Substitutions in a minibinder against acylphosphatase

The binder covered a patch of acylphosphatase where a strand runs through a loop into a helix. The loop offers exposed backbone, a valine and a phenylalanine, and charged side chains lie around it.

The target sequence was: MAEGDGLVSVDYEVFGKVQGVFFRKHTQAQGKKLGVVGWVQNTDYGSVRGQIQGPTAKVRQLQEWLKKTGSPKSEIDRAEFRNEKKIARLEHSDFCIVK

The 94-residue binder, which faced this patch with its third and fourth helices, started as: MRDFEILERVGRRYGDDLEREFRRVDRDAERLIRRARRNPRAYQREATRINLRLIDVYNRLERRIKRAGARRDARRSRRAFQRAGNKIKDFFGL

The predicted pose of the binder on its target:
């Protein structure tokens, strides 16, 4: 299913040292580089959450980056993914930082 | 800023050097905010440098807290660090 040709939507939340370390900026840059759309936001709990939409293979690549890499100064404890579904069309036009 | 007061107080418990460095970051951030109030975008590079300094000082504090096993200090300092960094970045549009 790395050859998945359809679009998927998935919600995510990343826990660890992920706020104050430019995580949102780097997530946006990575999403744009991969050609996926969605958004990223700091929560009141110290985590970062958002949504990713795009071709399945590209969404999986961003998911791996969120699990294993993150921004240079971050330390990722875990990433959670929810509400994955196939979609007929993208619901966002860019990858945005939500304040 | 209140979050810097927390970082300075916790920092003092783990070294005078950490307290001094947090005070310096706080002062530099305050001065930059005053200079930039009319055009924050023009000062994003300097704000990034200040934020990177904050991260570095916080990482040194975090290591000392972990060695001491002081979980309450770990939680308080992380929360304050995240808020201080976010406030600076929000002001400068980072």

All structures and outcomes were computed, with nothing measured at the bench. Each mutant was made from, and compared with, the best design up to that point, called the parent sequence.

With L52V+F81Y in the sequence, predicted affinity was lower. The binder's Leu52 had rested against target Phe22, and its Phe81 against target Gly20 and Val21. The mutant could not be placed reliably, so disturbed packing was only a plausible explanation.

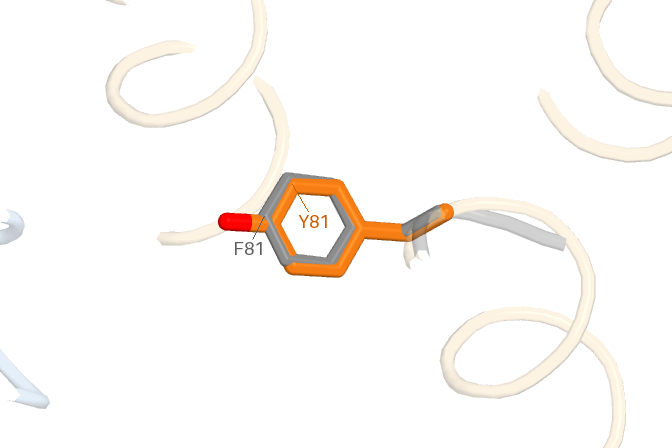
F81Y, with the old binder laid onto the new pose, the old side chain gray and the new one orange; target residues, blue in the close-ups, are too distant to appear here. Only one of the repeated predictions is pictured each time, with dashes for its possible hydrogen bonds; the description keeps to bonds found in a majority of the models.

The R78A+F81D mutant also seemed, in the prediction, to bind more weakly than the parent sequence. It removed the arginine lying along target Lys17 and put a carboxylate where a ring had covered target Gly20 and Val21. Burying a charge there would probably be costly, but no dependable pose emerged.

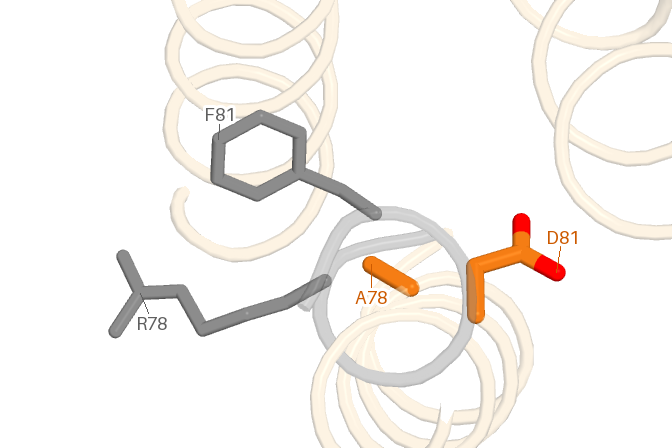
R78A+F81D, with the old binder laid onto the new pose and no target residue near enough to draw.

N59D+G93D was predicted to favor binding, and both substitutions were kept. At binder position 59, a hydrogen bond to target Lys17 became a salt bridge. In the binder's tail, where glycine had made no lasting contact, Asp93 paired with target Lys99. Together the new acids apparently outweighed the loss of the bridge from binder Asp56 to target Lys73.

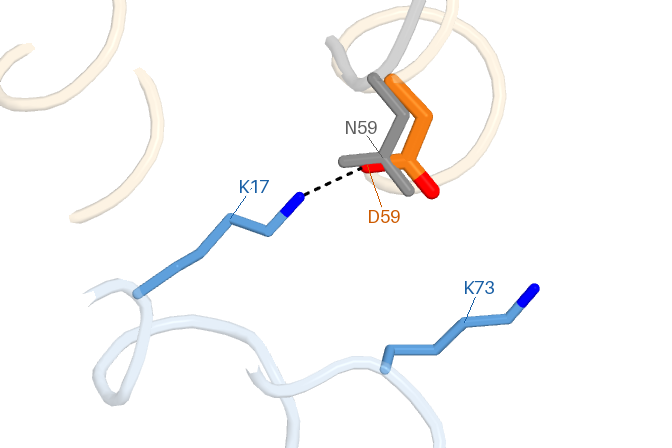
N59D with target Lys17 and Lys73.

For Y58D+Q82N the computed verdict was an improved binder, which became the parent sequence. Binder Tyr58 had leaned on target Lys17, and Asp58 formed a salt bridge with it, while Asn82 lay against target Gln19 as the glutamine had. Binder Arg78 gained a hydrogen bond to the backbone of target Gly16, and binder Phe81 reached the same lysine. The fit around that lysine may have improved overall, although binder Asp59 now sat near the like charge of target Glu75.

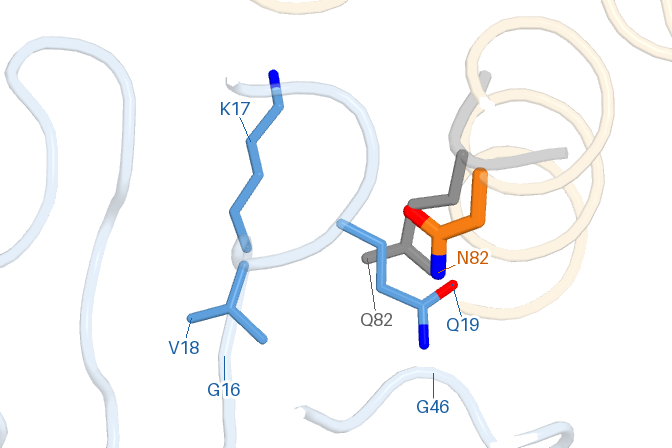
Q82N with target Gly16, Lys17, Val18, Gln19 and Gly46.

Once K89E was introduced, predicted affinity was much higher, and the substitution was carried forward. Binder Lys89 had simply lain against target Gly20 and Phe22. Glu89 still touched that glycine, but also hydrogen-bonded to the backbone of target Val21 and Phe22 and paired with target Arg24. Backbone amides beside an arginine make a natural site for an anion, which probably explains the size of the gain. Nearby, binder Asn86 bonded to the backbone of target Gly20, binder Asp90 paired with target Arg24, and binder Asp93 gained a backbone hydrogen bond with target Lys25.

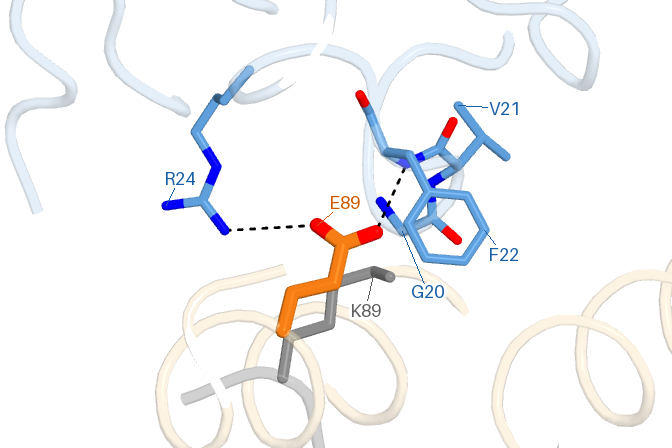
K89E with target Gly20, Val21, Phe22 and Arg24.

The modelled affinity of T48W+L94E fell below that of the parent sequence. Binder Trp48 kept the threonine's contact with target Phe22, but Glu94 gave up the leucine's contact with that ring and paired with target Lys99. The new bridge apparently did not repay the hydrogen bonds lost from binder Glu89 to target Val21 and from binder Asp93 to target Lys25.

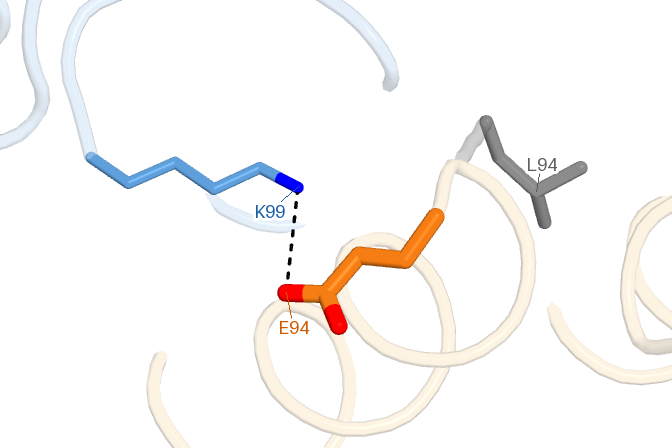
L94E with target Lys99, the old binder laid onto the new pose.

D90M was predicted to disfavor binding strongly. Binder Asp90 had made a salt bridge with target Arg24 and a backbone hydrogen bond with target Lys99, whereas methionine merely rested against the lysine. Binder Asn86 also lost its bond to target Gln19. As a lone substitution, this pointed to the value of an acid beside the target's arginine.

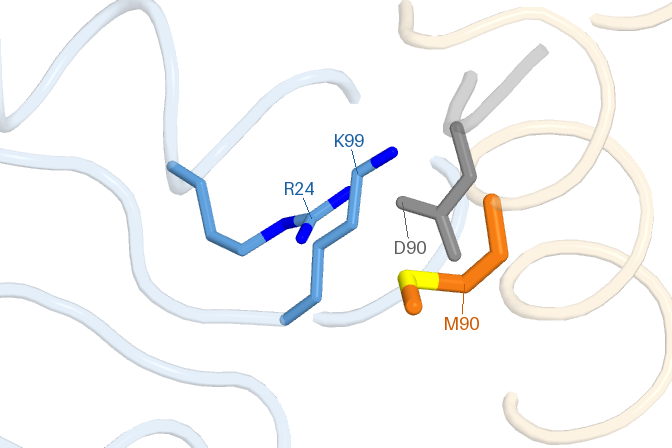
D90M with target Arg24 and Lys99.

L52K+F81L was computed to be a badly impaired binder. Its Lys52 stayed on target Phe22 but lost the leucine's contact with target Lys73, perhaps through repulsion. Its Leu81 only grazed target Lys17, where phenylalanine had spanned Lys17, Gly20 and Val21. Either change could have been responsible.

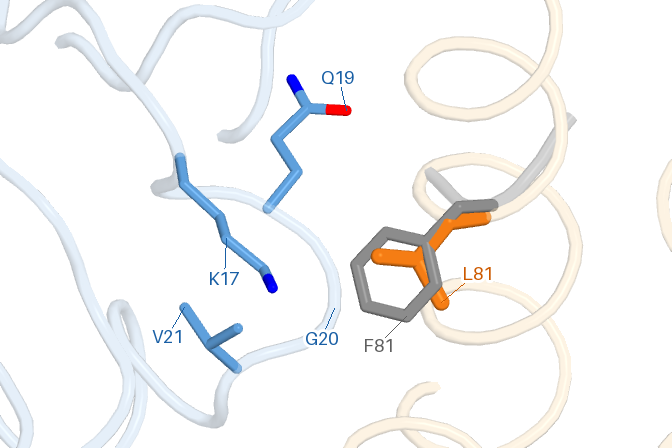
F81L with target Lys17, Gln19, Gly20 and Val21.

With T48I in place, expected affinity was essentially unchanged, and the parent sequence stayed. Threonine and isoleucine, both branched at the beta carbon, each met target Phe22, so the extra hydrophobicity seemed to add little.

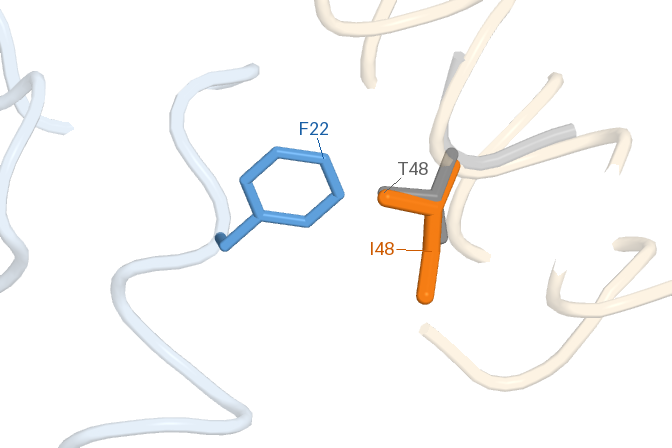
T48I with target Phe22.

The D58Q+E89Y mutant appeared far weaker than the parent sequence in the prediction. Binder Gln58 hardly reached target Lys17, the aspartate's former partner. Binder Tyr89 hydrogen-bonded to the backbone of target Gly20, Val21 and Phe22, but could not replace the salt bridge with target Arg24. Neutral hydrogen bonds may be a poor substitute for a charge in this loop.

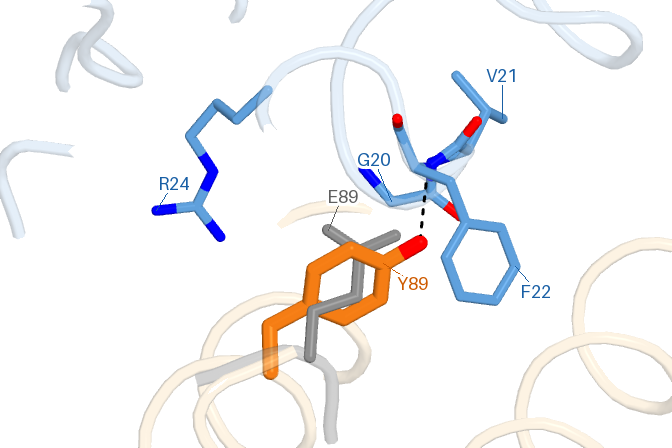
E89Y with target Gly20, Val21, Phe22 and Arg24.

D58T was modelled as roughly neutral for binding and was not kept. Threonine gave up the salt bridge with target Lys17 and found no stable contact of its own. That bridge thus looked dispensable, perhaps because binder Asp59 and Glu62 already engaged the lysine. This also made E89Y the likelier cause of the preceding loss.

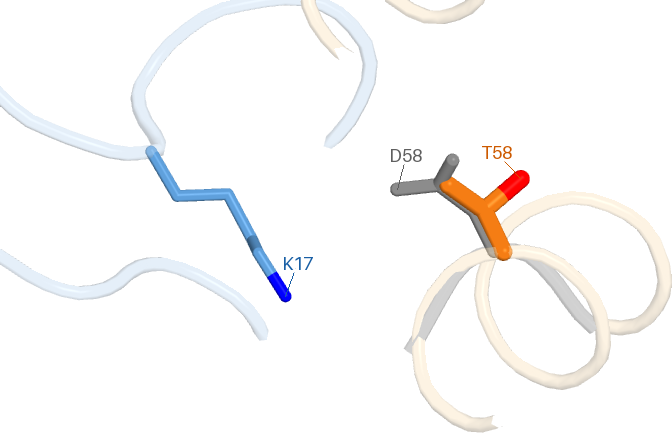
D58T with target Lys17.

For E89K+D93G the predicted verdict was a severely impaired binder. Both substitutions restored starting residues. Binder Lys89 bonded to the backbone of target Gly20 but lost the glutamate's bonds to target Val21, Phe22 and Arg24, while binder Gly93 let go of target Lys25. This agreed with the earlier gain from K89E alone.

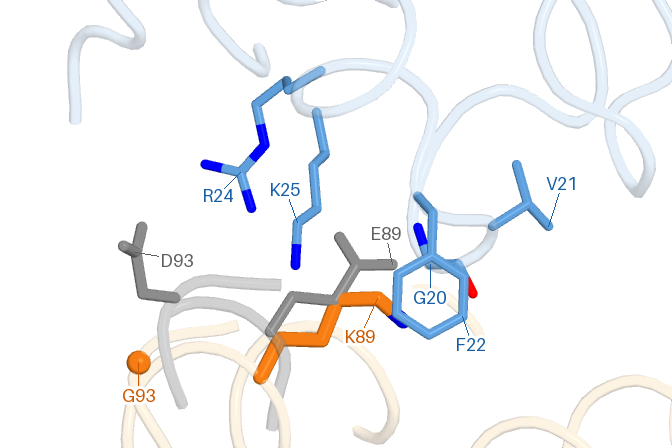
E89K+D93G with target Gly20, Val21, Phe22, Arg24 and Lys25.

After N51S+L52A, computed affinity was about the same, and the parent sequence stood. Binder Ser51 kept contact with target Phe22 but lost the asparagine's hydrogen bond to the backbone of target Gly20. Binder Ala52 only brushed the ring and no longer reached target Lys73. Neither larger side chain seemed essential.

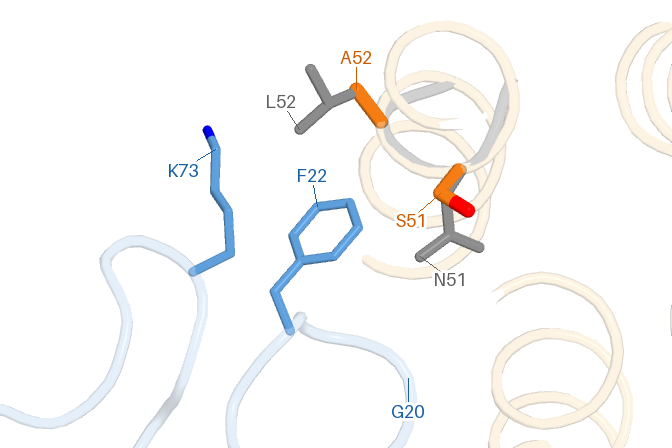
N51S+L52A with target Gly20, Phe22 and Lys73.

The predicted affinity of D58Y+N86H lay far below that of the parent sequence. Binder Tyr58 traded the salt bridge with target Lys17 for packing, and binder Glu62 lost its bridge too. Binder Asn86 had hydrogen-bonded to target Gln19, Asn42 and the Gly20 backbone, of which histidine retained only Asn42. The bulkier ring probably suited this polar site poorly, though the tyrosine may have shared the blame.

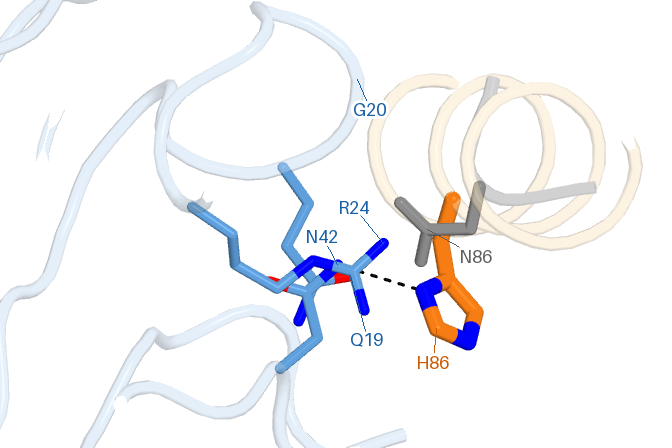
N86H with target Gln19, Gly20, Arg24 and Asn42.

Applied to the parent sequence, L52Q+L94H disfavored modelled binding. Both binder leucines had touched target Phe22; Gln52 scarcely did, and His94 held no consistent contact. Binder Glu89 also lost its bond to target Val21. Since alanine had been tolerated at position 52, suspicion fell more on the change in the tail.

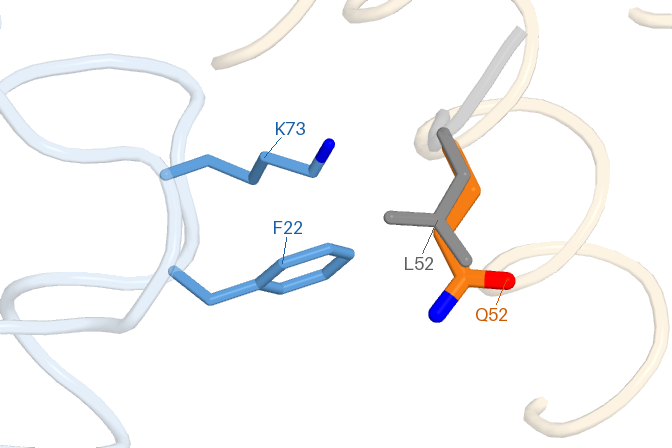
L52Q with target Phe22 and Lys73.

D90P came out as a much poorer predicted binder. Proline lost the aspartate's links to target Arg24 and Lys99, and binder Thr48, Asn51 and Ile55 came away from target Phe22. Proline may have distorted the helix, but methionine had also fared badly here, and both lacked the carboxylate.

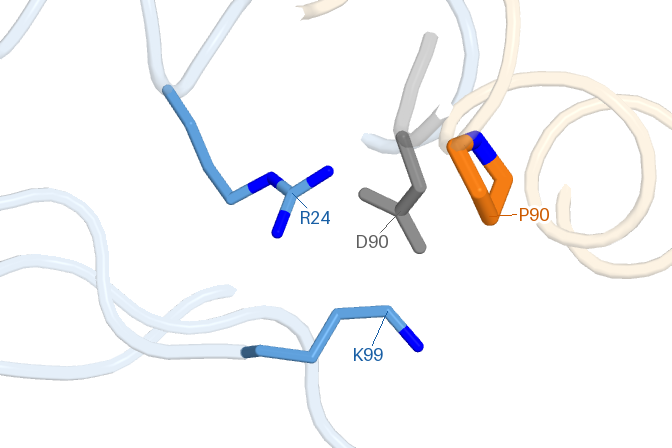
D90P with target Arg24 and Lys99.

With F81Y+L94Y, expected affinity was much lower. Binder Tyr81 gained a hydrogen bond to the backbone of target Gly20 but lost the phenylalanine's contact with target Val21. Binder Tyr94 stayed on target Phe22, while its neighbor Asp93 lost the backbone bond with target Lys25. A hydroxyl may be unwelcome at position 81, but these modest changes did not fully explain so large a drop.

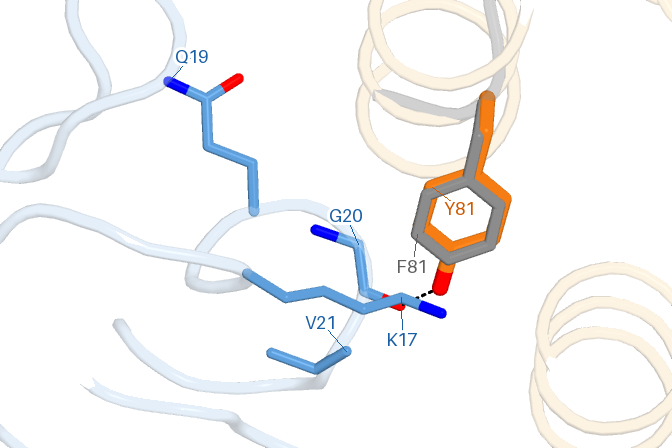
F81Y with target Lys17, Gln19, Gly20 and Val21.

The I55E+N86M mutant was predicted to bind far more weakly than the parent sequence. It put a charge where binder Ile55 had nestled against target Val21, Phe22 and Lys73, and removed the hydrogen-bonding amide of binder Asn86. Both were plausible liabilities, but the pose was too uncertain to interpret.

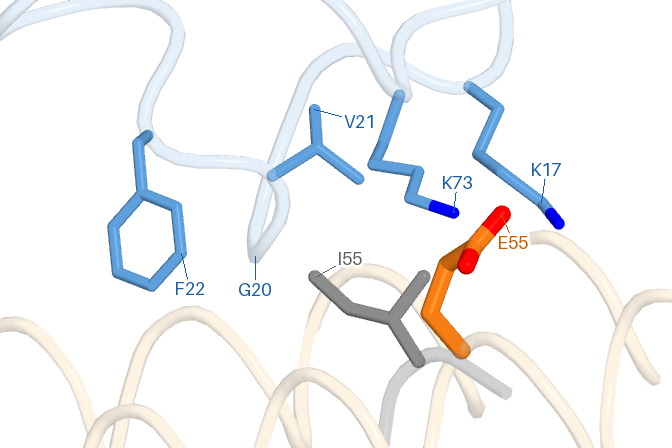
I55E with target Lys17, Gly20, Val21, Phe22 and Lys73.

N51D+D93E had little effect on computed binding and was not adopted. Binder Asp51 stayed against target Phe22 without the hydrogen bond to target Gly20. Binder Glu93 kept the backbone bond with target Lys25 but not the salt bridge, suggesting that neither lost interaction mattered much.

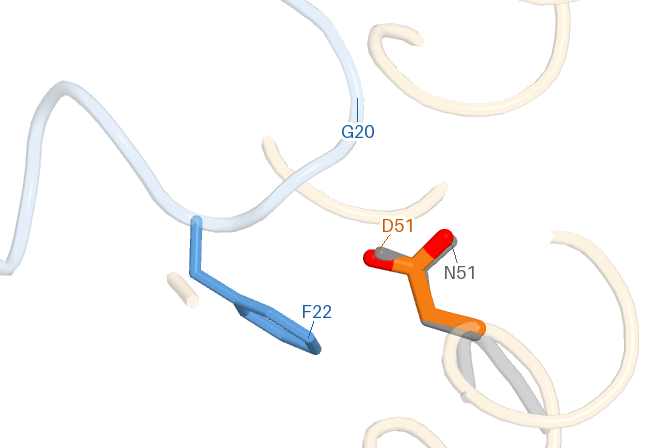
N51D with target Gly20 and Phe22.

The best design was therefore Y58D+N59D+Q82N+K89E+G93D, with a confidently modelled interface and far better predicted binding than the start.

Its sequence was: MRDFEILERVGRRYGDDLEREFRRVDRDAERLIRRARRNPRAYQREATRINLRLIDVDDRLERRIKRAGARRDARRSRRAFNRAGNKIEDFFDL

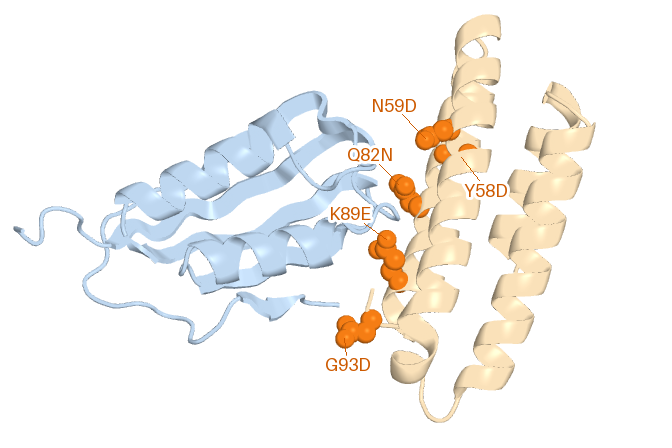
The final complex, with the target pale blue, the binder pale orange and side chains that differ from the start as orange spheres.

What the predictions favored most clearly was a pair of acids on the binder's fourth helix: Glu89, bonded to the backbone of target Val21 and Phe22, and Asp90, sharing target Arg24 with it. They also favored a small polar amide at binder position 86, phenylalanine at 81 and aliphatic side chains at 55 and 94 around the target loop, though these were only changed in pairs. Acids at binder positions 59 and 93, near target lysines, helped when added together, while 48, 51, 52 and 58 tolerated some variation. The changes to avoid were removing or reversing the charge at 89 or 90 and, less certainly, enlarging residue 86 or making the nonpolar contacts at 55, 81 and 94 more polar.